Scientist: The starting design is an 89-residue minibinder against an anti-sigma factor antagonist from Bacillota.

The target sequence: MTSKVSFKVVDSHLIIKFEGELDNMATYQYKTKLCEVIKLNEFEMVIMDLNNVTFIDSSGIGLILGRYNQIQKYGGHLILCGINKHIKKTIQISGIASIIDIYEDSYDQLKQSEVLL

The starting binder: QEDLQEAFAKLYQWVKKQDIEELKEMLKLVEEAIEIAKEKKDDDDDDDDDDDDDDDDIDDIITALEALKYYIKEVIDDQIAYLEEQKKQ

Modelled complex:
């Protein structure tokens, strides 16, 4: 298993940290759990930290977009952060910044600078 | 690159405003664009040089189109599920 996902809850925020590759295999593995975690709690803000993601393709972006759509239905807010050198071009070309707030700094960096407060 | 980024940004905003039938038409157009882009790439890839600048742009376009396709499908599926819930009333 070259990829994994972890979850942390802080107040009304869900922090999802991805590690490794976000490709067809990872999206197939993660989709159901992500959907259920978000569905059960309706977090005001969901933050996906991609700082440790080493590769992303259209399937990975599709996973993100599906969760964006799910979160929007209940009025929540999705943020991407940790946009590293491995994934930056793909994220930029995709155009998803037009609908999802994106930060290059990791969640820990954003929390330290109080941007998300 | 920046022109492509802006074009896709506008398409995402447009998807958010469409009904199911408009989304299905848009999905067809996106799928056709992917086919055309892949055919163009395959013609260039017969050579032993696949690091051509033109090939780099087409790969980025295919990635962006496939991401847009996934998004449109998700929006369609959500709208179908909503309509099916309405029919149960």
């Amino acid at each position: 298993m070259t990829s994994k996902v972890s979850f942390k809850v802080v107040d009304s925020h869900l922090i999802i940290k991805f590690e490794g590759e976000l490709d067809n295999m990872a999206t197939y593995q993660y989709k159901t759990k992500l959907c259920e975690v978000i569905k059960l709690n309706e977090f005001e803000m969901v933050i996906m930290d991609l700082n440790n993601v080493t590769f992303i393709d259209s399937s990975g972006i599709g996973l993100i977009l599906g969760r964006y759509n799910q979160i929007q239905k209940y009025g929540g807010h999705l943020i991407l952060c940790g946009i590293n050198k491995h994934i930056k071009k793909t994220i930029q070309i995709s155009g998803i910044a037009s609908i999802i707030d994106i930060y290059e700094d990791s969640y820990d960096q954003l929390k330290q600078s109080e941007v998300l407060l | 690159q920046e022109d492509l980024q802006e074009a896709f940004a506008k398409l995402y905003q447009w998807v958010k405003k469409q009904d199911i039938e408009e989304l299905k038409e848009m999905l067809k157009l996106v799928e056709e664009a992917i086919e055309i882009a892949k055919e163009k790439k395959d013609d260039d890839d017969d050579d032993d040089d696949d690091d051509d600048d033109d090939d780099d742009d087409i790969d980025d376009i295919i990635t962006a189109l496939e991401a847009l396709k996934y998004y449109i499908k998700e929006v369609i599926d959500d709208q179908i599920a909503y309509l099916e819930e309405q029919k149960k009333q």

How does it sit?

Colleague: It binds mainly through helices 1 and 3. On helix 1, binder Tyr12 lies against a hydrophobic patch formed by target Leu65, Gly95, Ile96 and Ile99. On helix 3, binder Ala67, Tyr70 and Tyr71 meet target Ile61, Gly62 and Leu65, respectively. Flanking them, binder Asp60, Glu74 and Asp78 form salt bridges with target Lys89, Lys31 and Lys73. All the structures and binding effects here are computed, and would need confirming by experiment.

Scientist: The first replacement is Gln5Glu, where the binder's glutamine rests against target Gln92. Briefly, what happens to binding?

Colleague: No effect is predicted. Glutamate has nearly the same shape and keeps that contact, so the charge seems to matter little. The starting design remains the current lead.

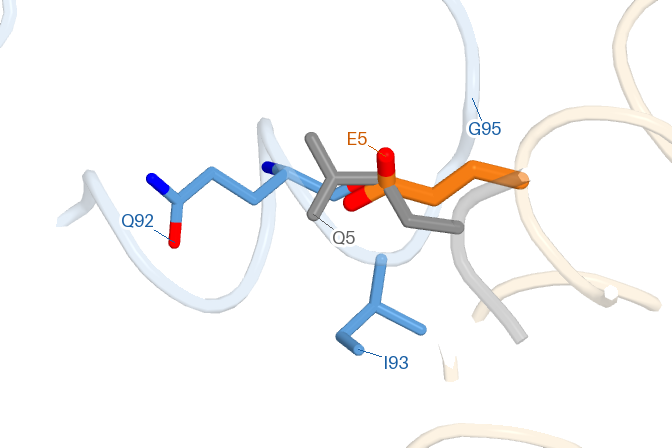
Gln5Glu near target Gln92, Ile93 and Gly95, with the old side chain gray, the new one orange and target residues blue. Only one of the repeated predictions is pictured each time, with dashes for its possible hydrogen bonds; the text goes by what most predictions agree on, which may be fewer bonds.

Scientist: Binder Asp42, on helix 2, has no lasting target contact. Is Asp42Lys worth synthesizing for tighter binding?

Colleague: Probably not; predicted binding looks unchanged. Lysine finds no partner on the target either, which may explain why reversing the charge does so little. Aspartate stays.

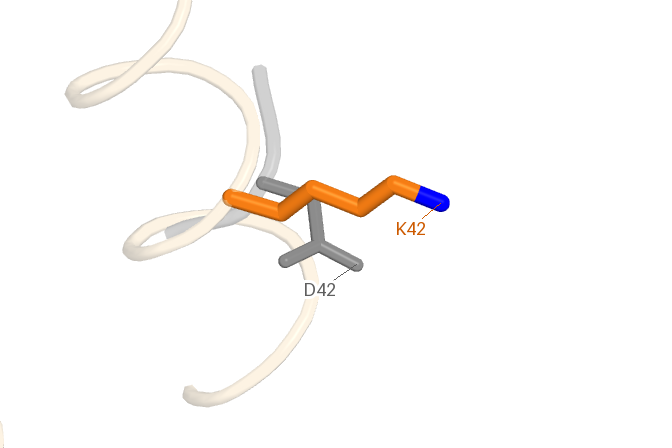
Asp42Lys, with no target residue close enough to draw.

Scientist: On helix 1, binder Gln13 hydrogen-bonds to the backbone of target Ser98. Does binding survive Gln13Leu intact?

Colleague: Yes, it is predicted to stay about level. Leucine gives up the bond and only grazes target Ser98 and Ile99, suggesting that the bond contributes little. The current lead is unchanged.

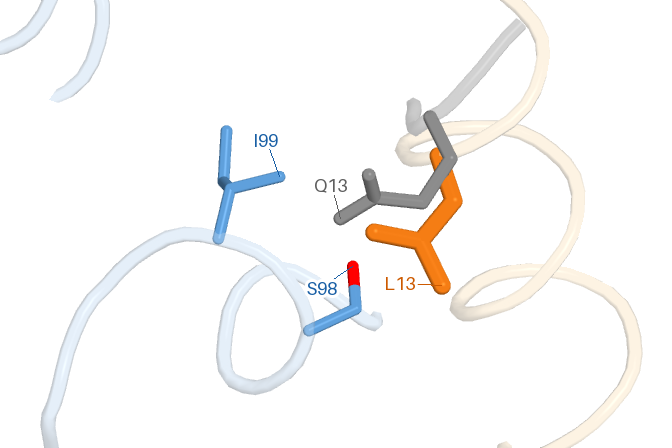
Gln13Leu beside target Ser98 and Ile99.

Scientist: One turn away, binder Ala9 brushes target Gly95 and Ser98. How's binding affected by Ala9Leu?

Colleague: It isn't, really, in the predictions. Leucine settles against target Ser98, and binder Tyr12 gains a hydrogen bond to the backbone of target Ser94. However, binder Gln5, Gln13 and Tyr71 lose contacts, so gains and losses may cancel. Alanine stays.

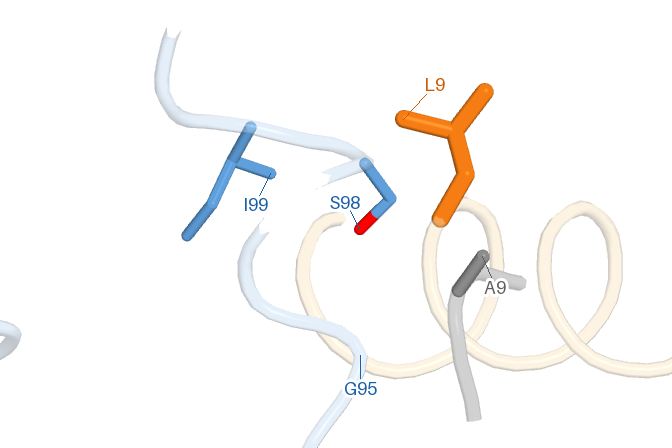
Ala9Leu with target Gly95, Ser98 and Ile99.

Scientist: Binder Asp60 pairs with target Lys89 and touches Ile93. Does Asp60His strengthen the binder's hold?

Colleague: Yes, it strengthens predicted binding. Histidine loses the salt bridge but lies against target Lys89, Thr90 and Ile93, hydrogen-bonding to the threonine. The ring's broader contact probably outweighs the lost charge pair. This becomes the current lead.

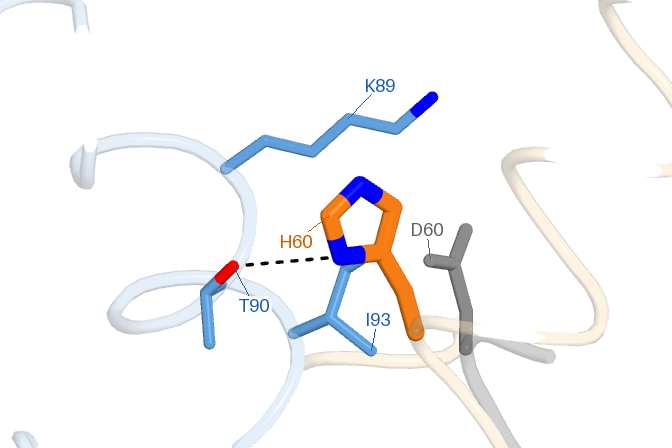
Asp60His beside target Lys89, Thr90 and Ile93.

Scientist: Binder Met26, on helix 2, makes no steady contact with the target. Briefly, Met26Ile and binding?

Colleague: It is predicted to impair it. Isoleucine makes no steady contact either, so the interface doesn't explain this. Its branched side chain might disturb the binder's own packing. Methionine stays.

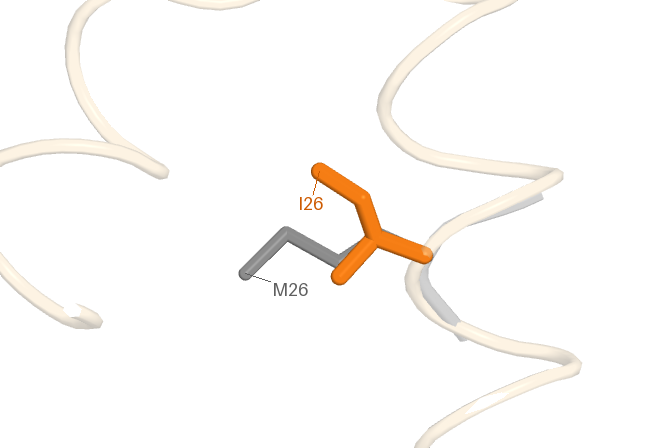
Met26Ile, with no target residue near enough to show.

Scientist: In the current lead, binder Tyr71 sits against target Leu65, Tyr68 and Ile99. Is Tyr71Leu worth making if I want tighter binding?

Colleague: No, it is expected to bind far worse, and is dropped. The variant cannot be placed reliably on the target. Leucine is hydrophobic, but may lack the reach and flat face this patch suits.

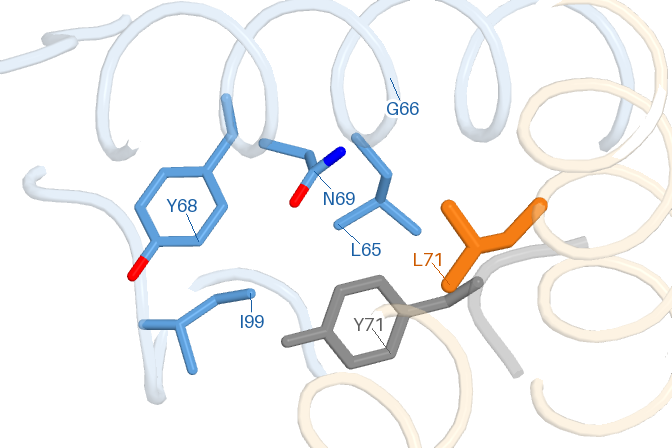
Tyr71Leu among target Leu65, Gly66, Tyr68, Asn69 and Ile99.

Scientist: The backbone of binder Ala9 now hydrogen-bonds to target Ser98. Does binding survive Ala9Leu intact in this setting?

Colleague: No, modelled binding weakens, so alanine stays. Leucine touches that serine, but the backbone bond disappears. The same replacement is neutral in the starting design, perhaps because there it has no such bond to lose.

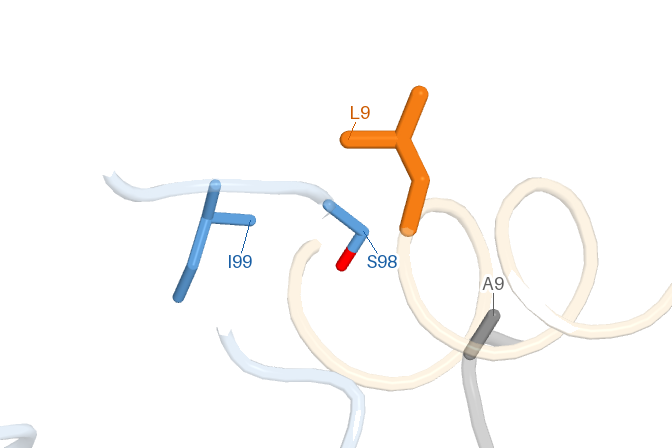
Ala9Leu near target Ser98 and Ile99, with the old binder laid onto the new pose.

Scientist: On helix 3, binder Asp57 forms a salt bridge with target Lys89. How's binding affected by Asp57Glu?

Colleague: Hardly at all, by the predictions. The longer glutamate has no stable target contact, so that salt bridge appears dispensable. The current lead stands.

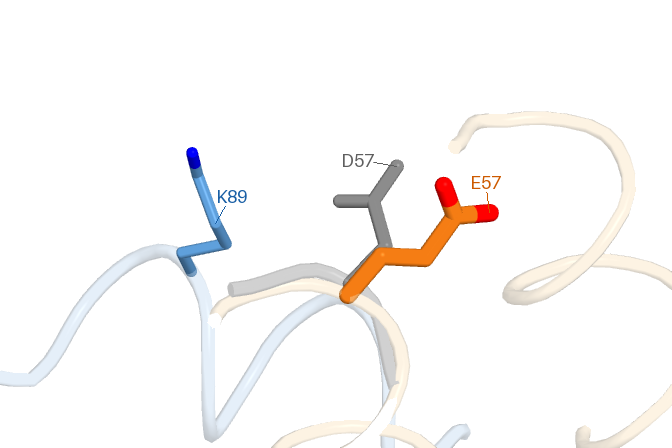
Asp57Glu with target Lys89.

Scientist: Binder Phe8, on helix 1, presses against target Ile93 and Ser94. Does Phe8Tyr tighten the hold?

Colleague: No, predicted binding gets weaker, and the bound arrangement becomes uncertain. Tyrosine adds only a hydroxyl, which may be hard to fit or to supply with a hydrogen-bond partner here. Phenylalanine stays.

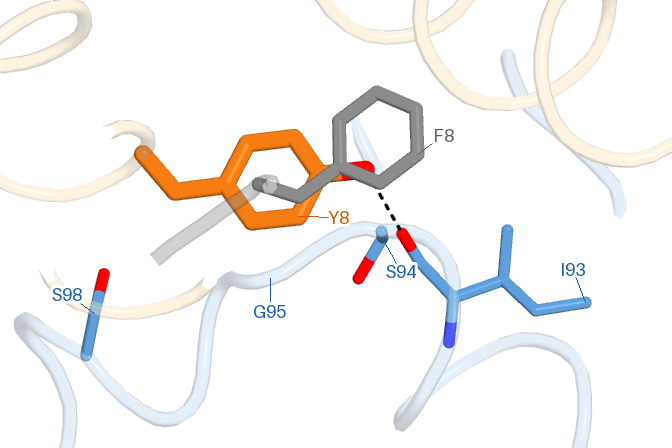
Phe8Tyr near target Ile93, Ser94, Gly95 and Ser98.

Scientist: The next round combines Gln5Thr, Gln13Asn, His60Ser and Tyr71Val. Binder Gln5 touches target Gln92, and binder Gln13 bonds to target Ser98's backbone. The histidine meets target Lys89, Thr90 and Ile93, and the tyrosine meets target Leu65, Tyr68 and Ile99. Briefly, the effect on binding?

Colleague: A large predicted loss, with no dependable pose, so none is kept. Every side chain gets smaller. Losing the ring at binder position 71 is a plausible cause, given Tyr71Leu, but the effects cannot be separated.

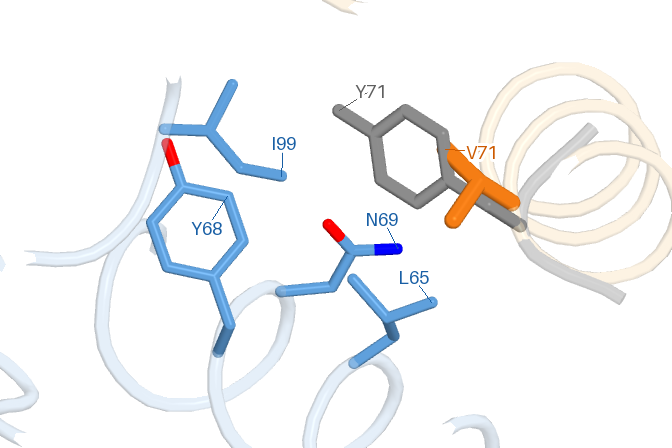
Tyr71Val near target Leu65, Tyr68, Asn69 and Ile99, with the variant laid onto the earlier design's pose.

Scientist: Back to binder Phe8, against target Ile93 and Ser94. Is Phe8Glu worth synthesizing?

Colleague: No, it is predicted to bind far worse, and no trustworthy pose emerges. Exchanging a nonpolar ring for a charge beside the target's isoleucine is probably costly. Together with Phe8Tyr, this suggests that polarity suits the site poorly. Phenylalanine remains.

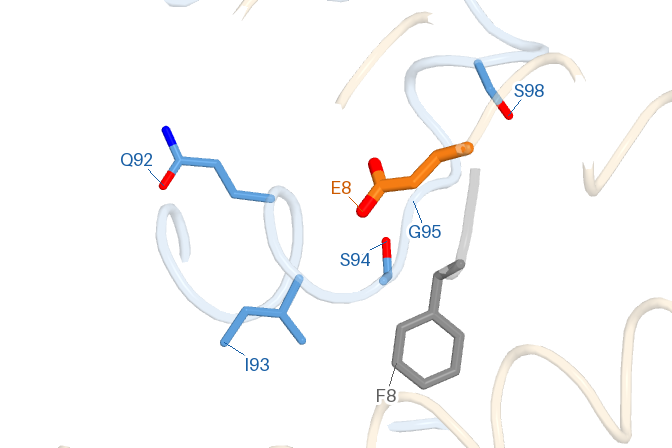
Phe8Glu near target Gln92, Ile93, Ser94, Gly95 and Ser98, with the variant laid onto the earlier design's pose.

Scientist: Now Phe8Leu, Lys16Glu, Tyr71Leu and Val75Leu come together. Both rings sit as before, binder Lys16 touches target Ile99, and binder Val75 just reaches target Asn69. Does binding survive intact?

Colleague: No, it weakens in the model, and the set is dropped. Binder Leu8 only skims target Ile93, Ser94 and Gly95, while binder Leu71 retains just target Leu65. Binder Glu16 meets target Asn69, which binder Leu75 grazes. Thinner packing without the rings may be responsible, though no replacement is isolated.

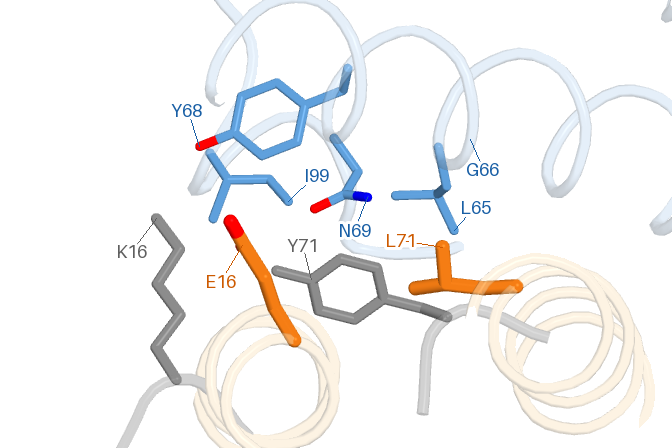
Tyr71Leu and Lys16Glu with target Leu65, Gly66, Tyr68, Asn69 and Ile99.

Scientist: Binder Ala9 still has its backbone bond to target Ser98. How's binding affected by Ala9Val?

Colleague: Negatively, the predictions say. Valine contacts the serine but loses the bond, as leucine does. Extra bulk may keep the backbone from approaching closely. Alanine is retained.

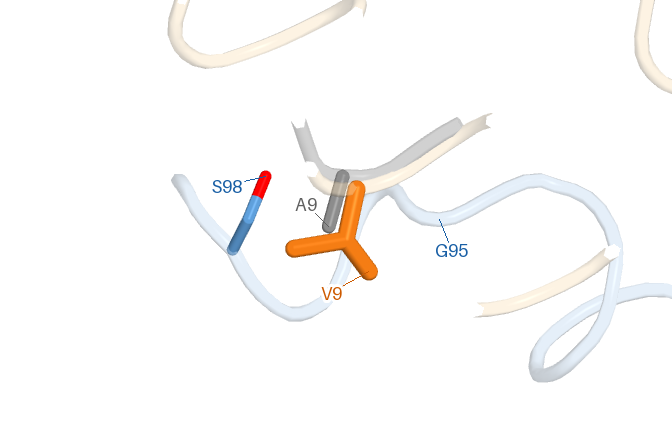
Ala9Val beside target Gly95 and Ser98.

Scientist: In the current lead, binder Glu74 only brushes target Asn69. Does Glu74Asp strengthen the hold?

Colleague: Yes, computed binding is stronger, making this the current lead. Aspartate lightly touches target Gly66 and Asn69, and binder Tyr70 gains contact with target Ser58. The shorter side chain may let helix 3 settle better, although its own contacts explain little.

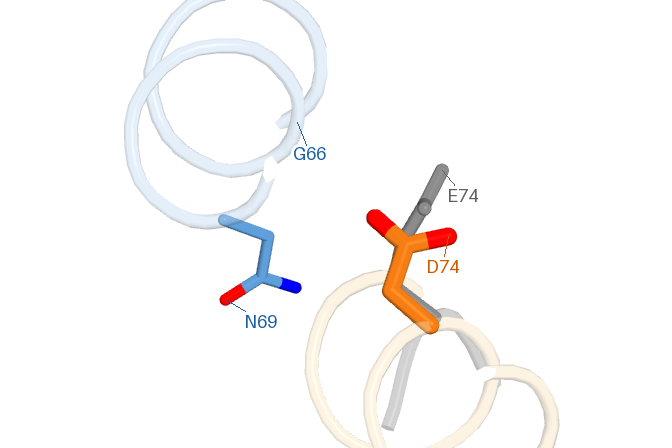
Glu74Asp near target Gly66 and Asn69.

Scientist: A turn further along, binder Asp78 forms a salt bridge with target Lys73. Briefly, Asp78Glu and binding?

Colleague: No effect is expected. Glutamate exchanges the salt bridge for contact with target Asn69, apparently an even trade. Aspartate stays.

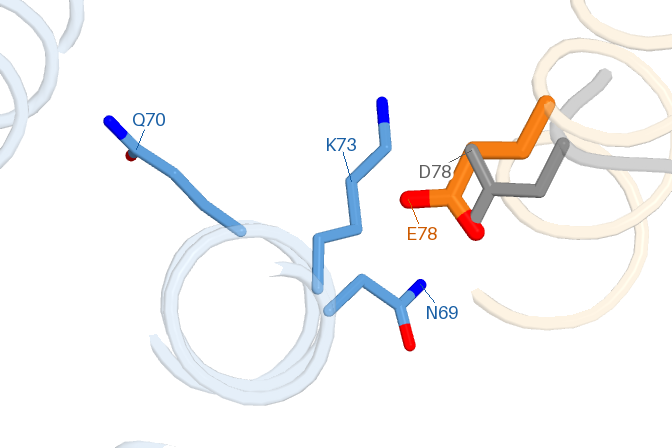
Asp78Glu with target Asn69, Gln70 and Lys73.

Scientist: Binder Val75, also on helix 3, scarcely reaches target Asn69. Is Val75Gln worth synthesizing for tighter binding?

Colleague: Yes, likely worth it, as predicted binding improves. Glutamine rests against that asparagine, and its longer, polar side chain probably suits this neighbor. The pose also shifts: binder Gln5 and Tyr12 hydrogen-bond to the backbones of target Gln92 and Ser94, while binder Ala9 loses its bond. The gain may therefore be spread across the interface. This becomes the current lead.

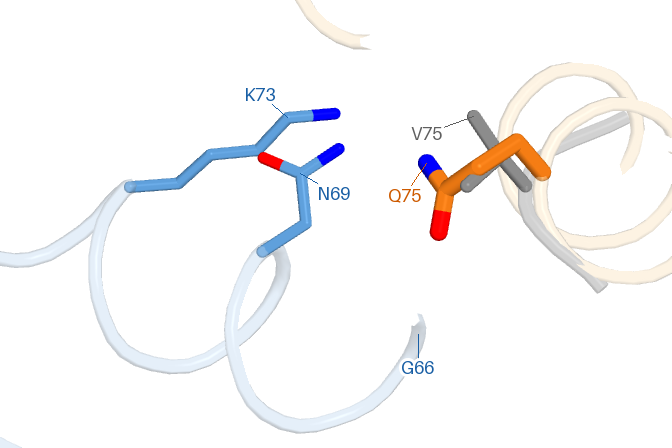
Val75Gln near target Gly66, Asn69 and Lys73, with the old binder laid onto the new pose.

Scientist: This round combines Lys16Gly, His60Asn, Glu66Lys and Tyr71Phe. The binder's lysine now touches target Asn69, its histidine touches target Ile93, its glutamate grazes target Ser58, and its tyrosine lies on target Leu65 and Gly66. Does binding survive intact?

Colleague: Yes, and it is predicted to improve, so all four enter the current lead. Binder Phe71 keeps the ring's contacts and adds target Asn69, while binder Asn60 retains target Ile93. Binder Gly16 skims target Asn69 and Lys73, and binder Lys66 grazes target Ser58. The ring may fit better without its hydroxyl, but no single replacement can take the credit.

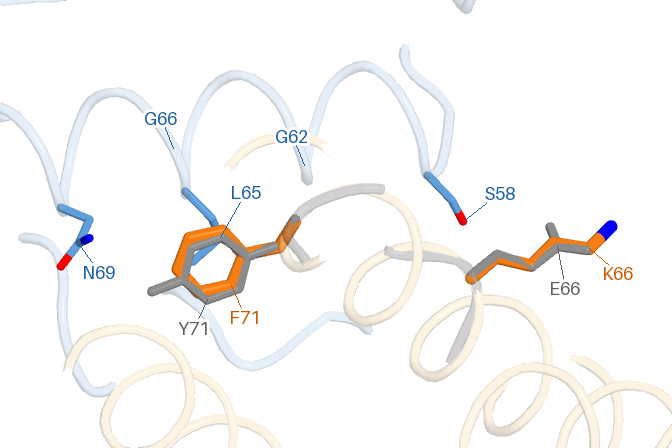
Tyr71Phe and Glu66Lys with target Ser58, Gly62, Leu65, Gly66 and Asn69.

Scientist: Binder Ala9 now lightly touches target Gly95, Ser98 and Ile99. How's binding affected by Ala9Ile?

Colleague: Negatively, in the model, so alanine stays. Isoleucine presses on target Ser98, while binder Gln13 loses target Ile99 and binder Ala67 loses target Ser58. Its bulk may nudge the two surfaces apart.

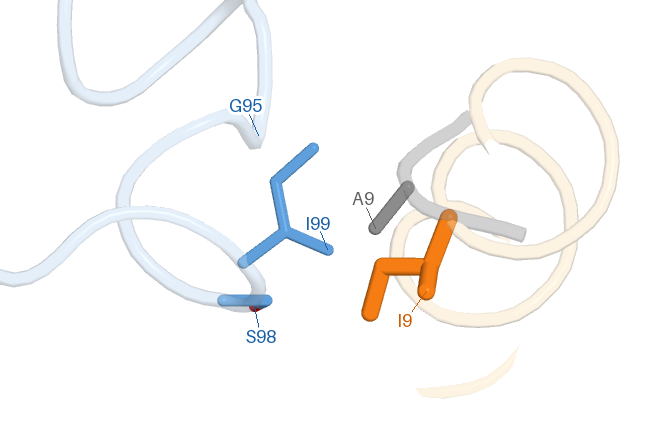
Ala9Ile beside target Gly95, Ser98 and Ile99.

Scientist: Which design comes out best overall?

Colleague: The current lead, which is predicted to bind far better than the start, with a confidently modelled interface. It carries Lys16Gly, Asp60Asn (by way of histidine), Glu66Lys, Tyr71Phe, Glu74Asp and Val75Gln.

Its sequence: QEDLQEAFAKLYQWVGKQDIEELKEMLKLVEEAIEIAKEKKDDDDDDDDDDDDDDDDIDNIITALKALKYFIKDQIDDQIAYLEEQKKQ

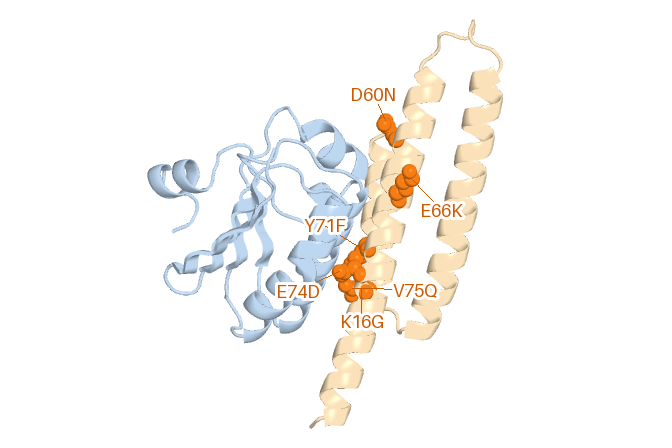
The whole final complex, with the target pale blue, the binder pale orange and side chains that differ from the start as orange spheres.

Scientist: So what does this target want from a binder?

Colleague: The predictions favor an aromatic center with polar edges. Binder Tyr12 covers target Leu65, Ile96 and Ile99, while binder Ala67 and Tyr70 sit around target Ser58, though no round tests those three binder positions. Binder position 71 favors a ring, tyrosine or phenylalanine, over target Leu65. Binder position 8 does best with phenylalanine, and position 9 with a small alanine.

At the edges, the predictions favor histidine or asparagine at binder position 60 against target Ile93, with asparagine seen only in combination. They favor glutamine at binder position 75, which ends up hydrogen-bonded to target Asn69, and aspartate at binder position 74, which joins binder Asp78 in salt bridges to target Lys31 and Arg67.

They argue against polarity at binder position 8, bulk at 9 and a smaller aliphatic side chain at 71. Isoleucine at binder position 26 is also disfavored, even though it lies outside the interface.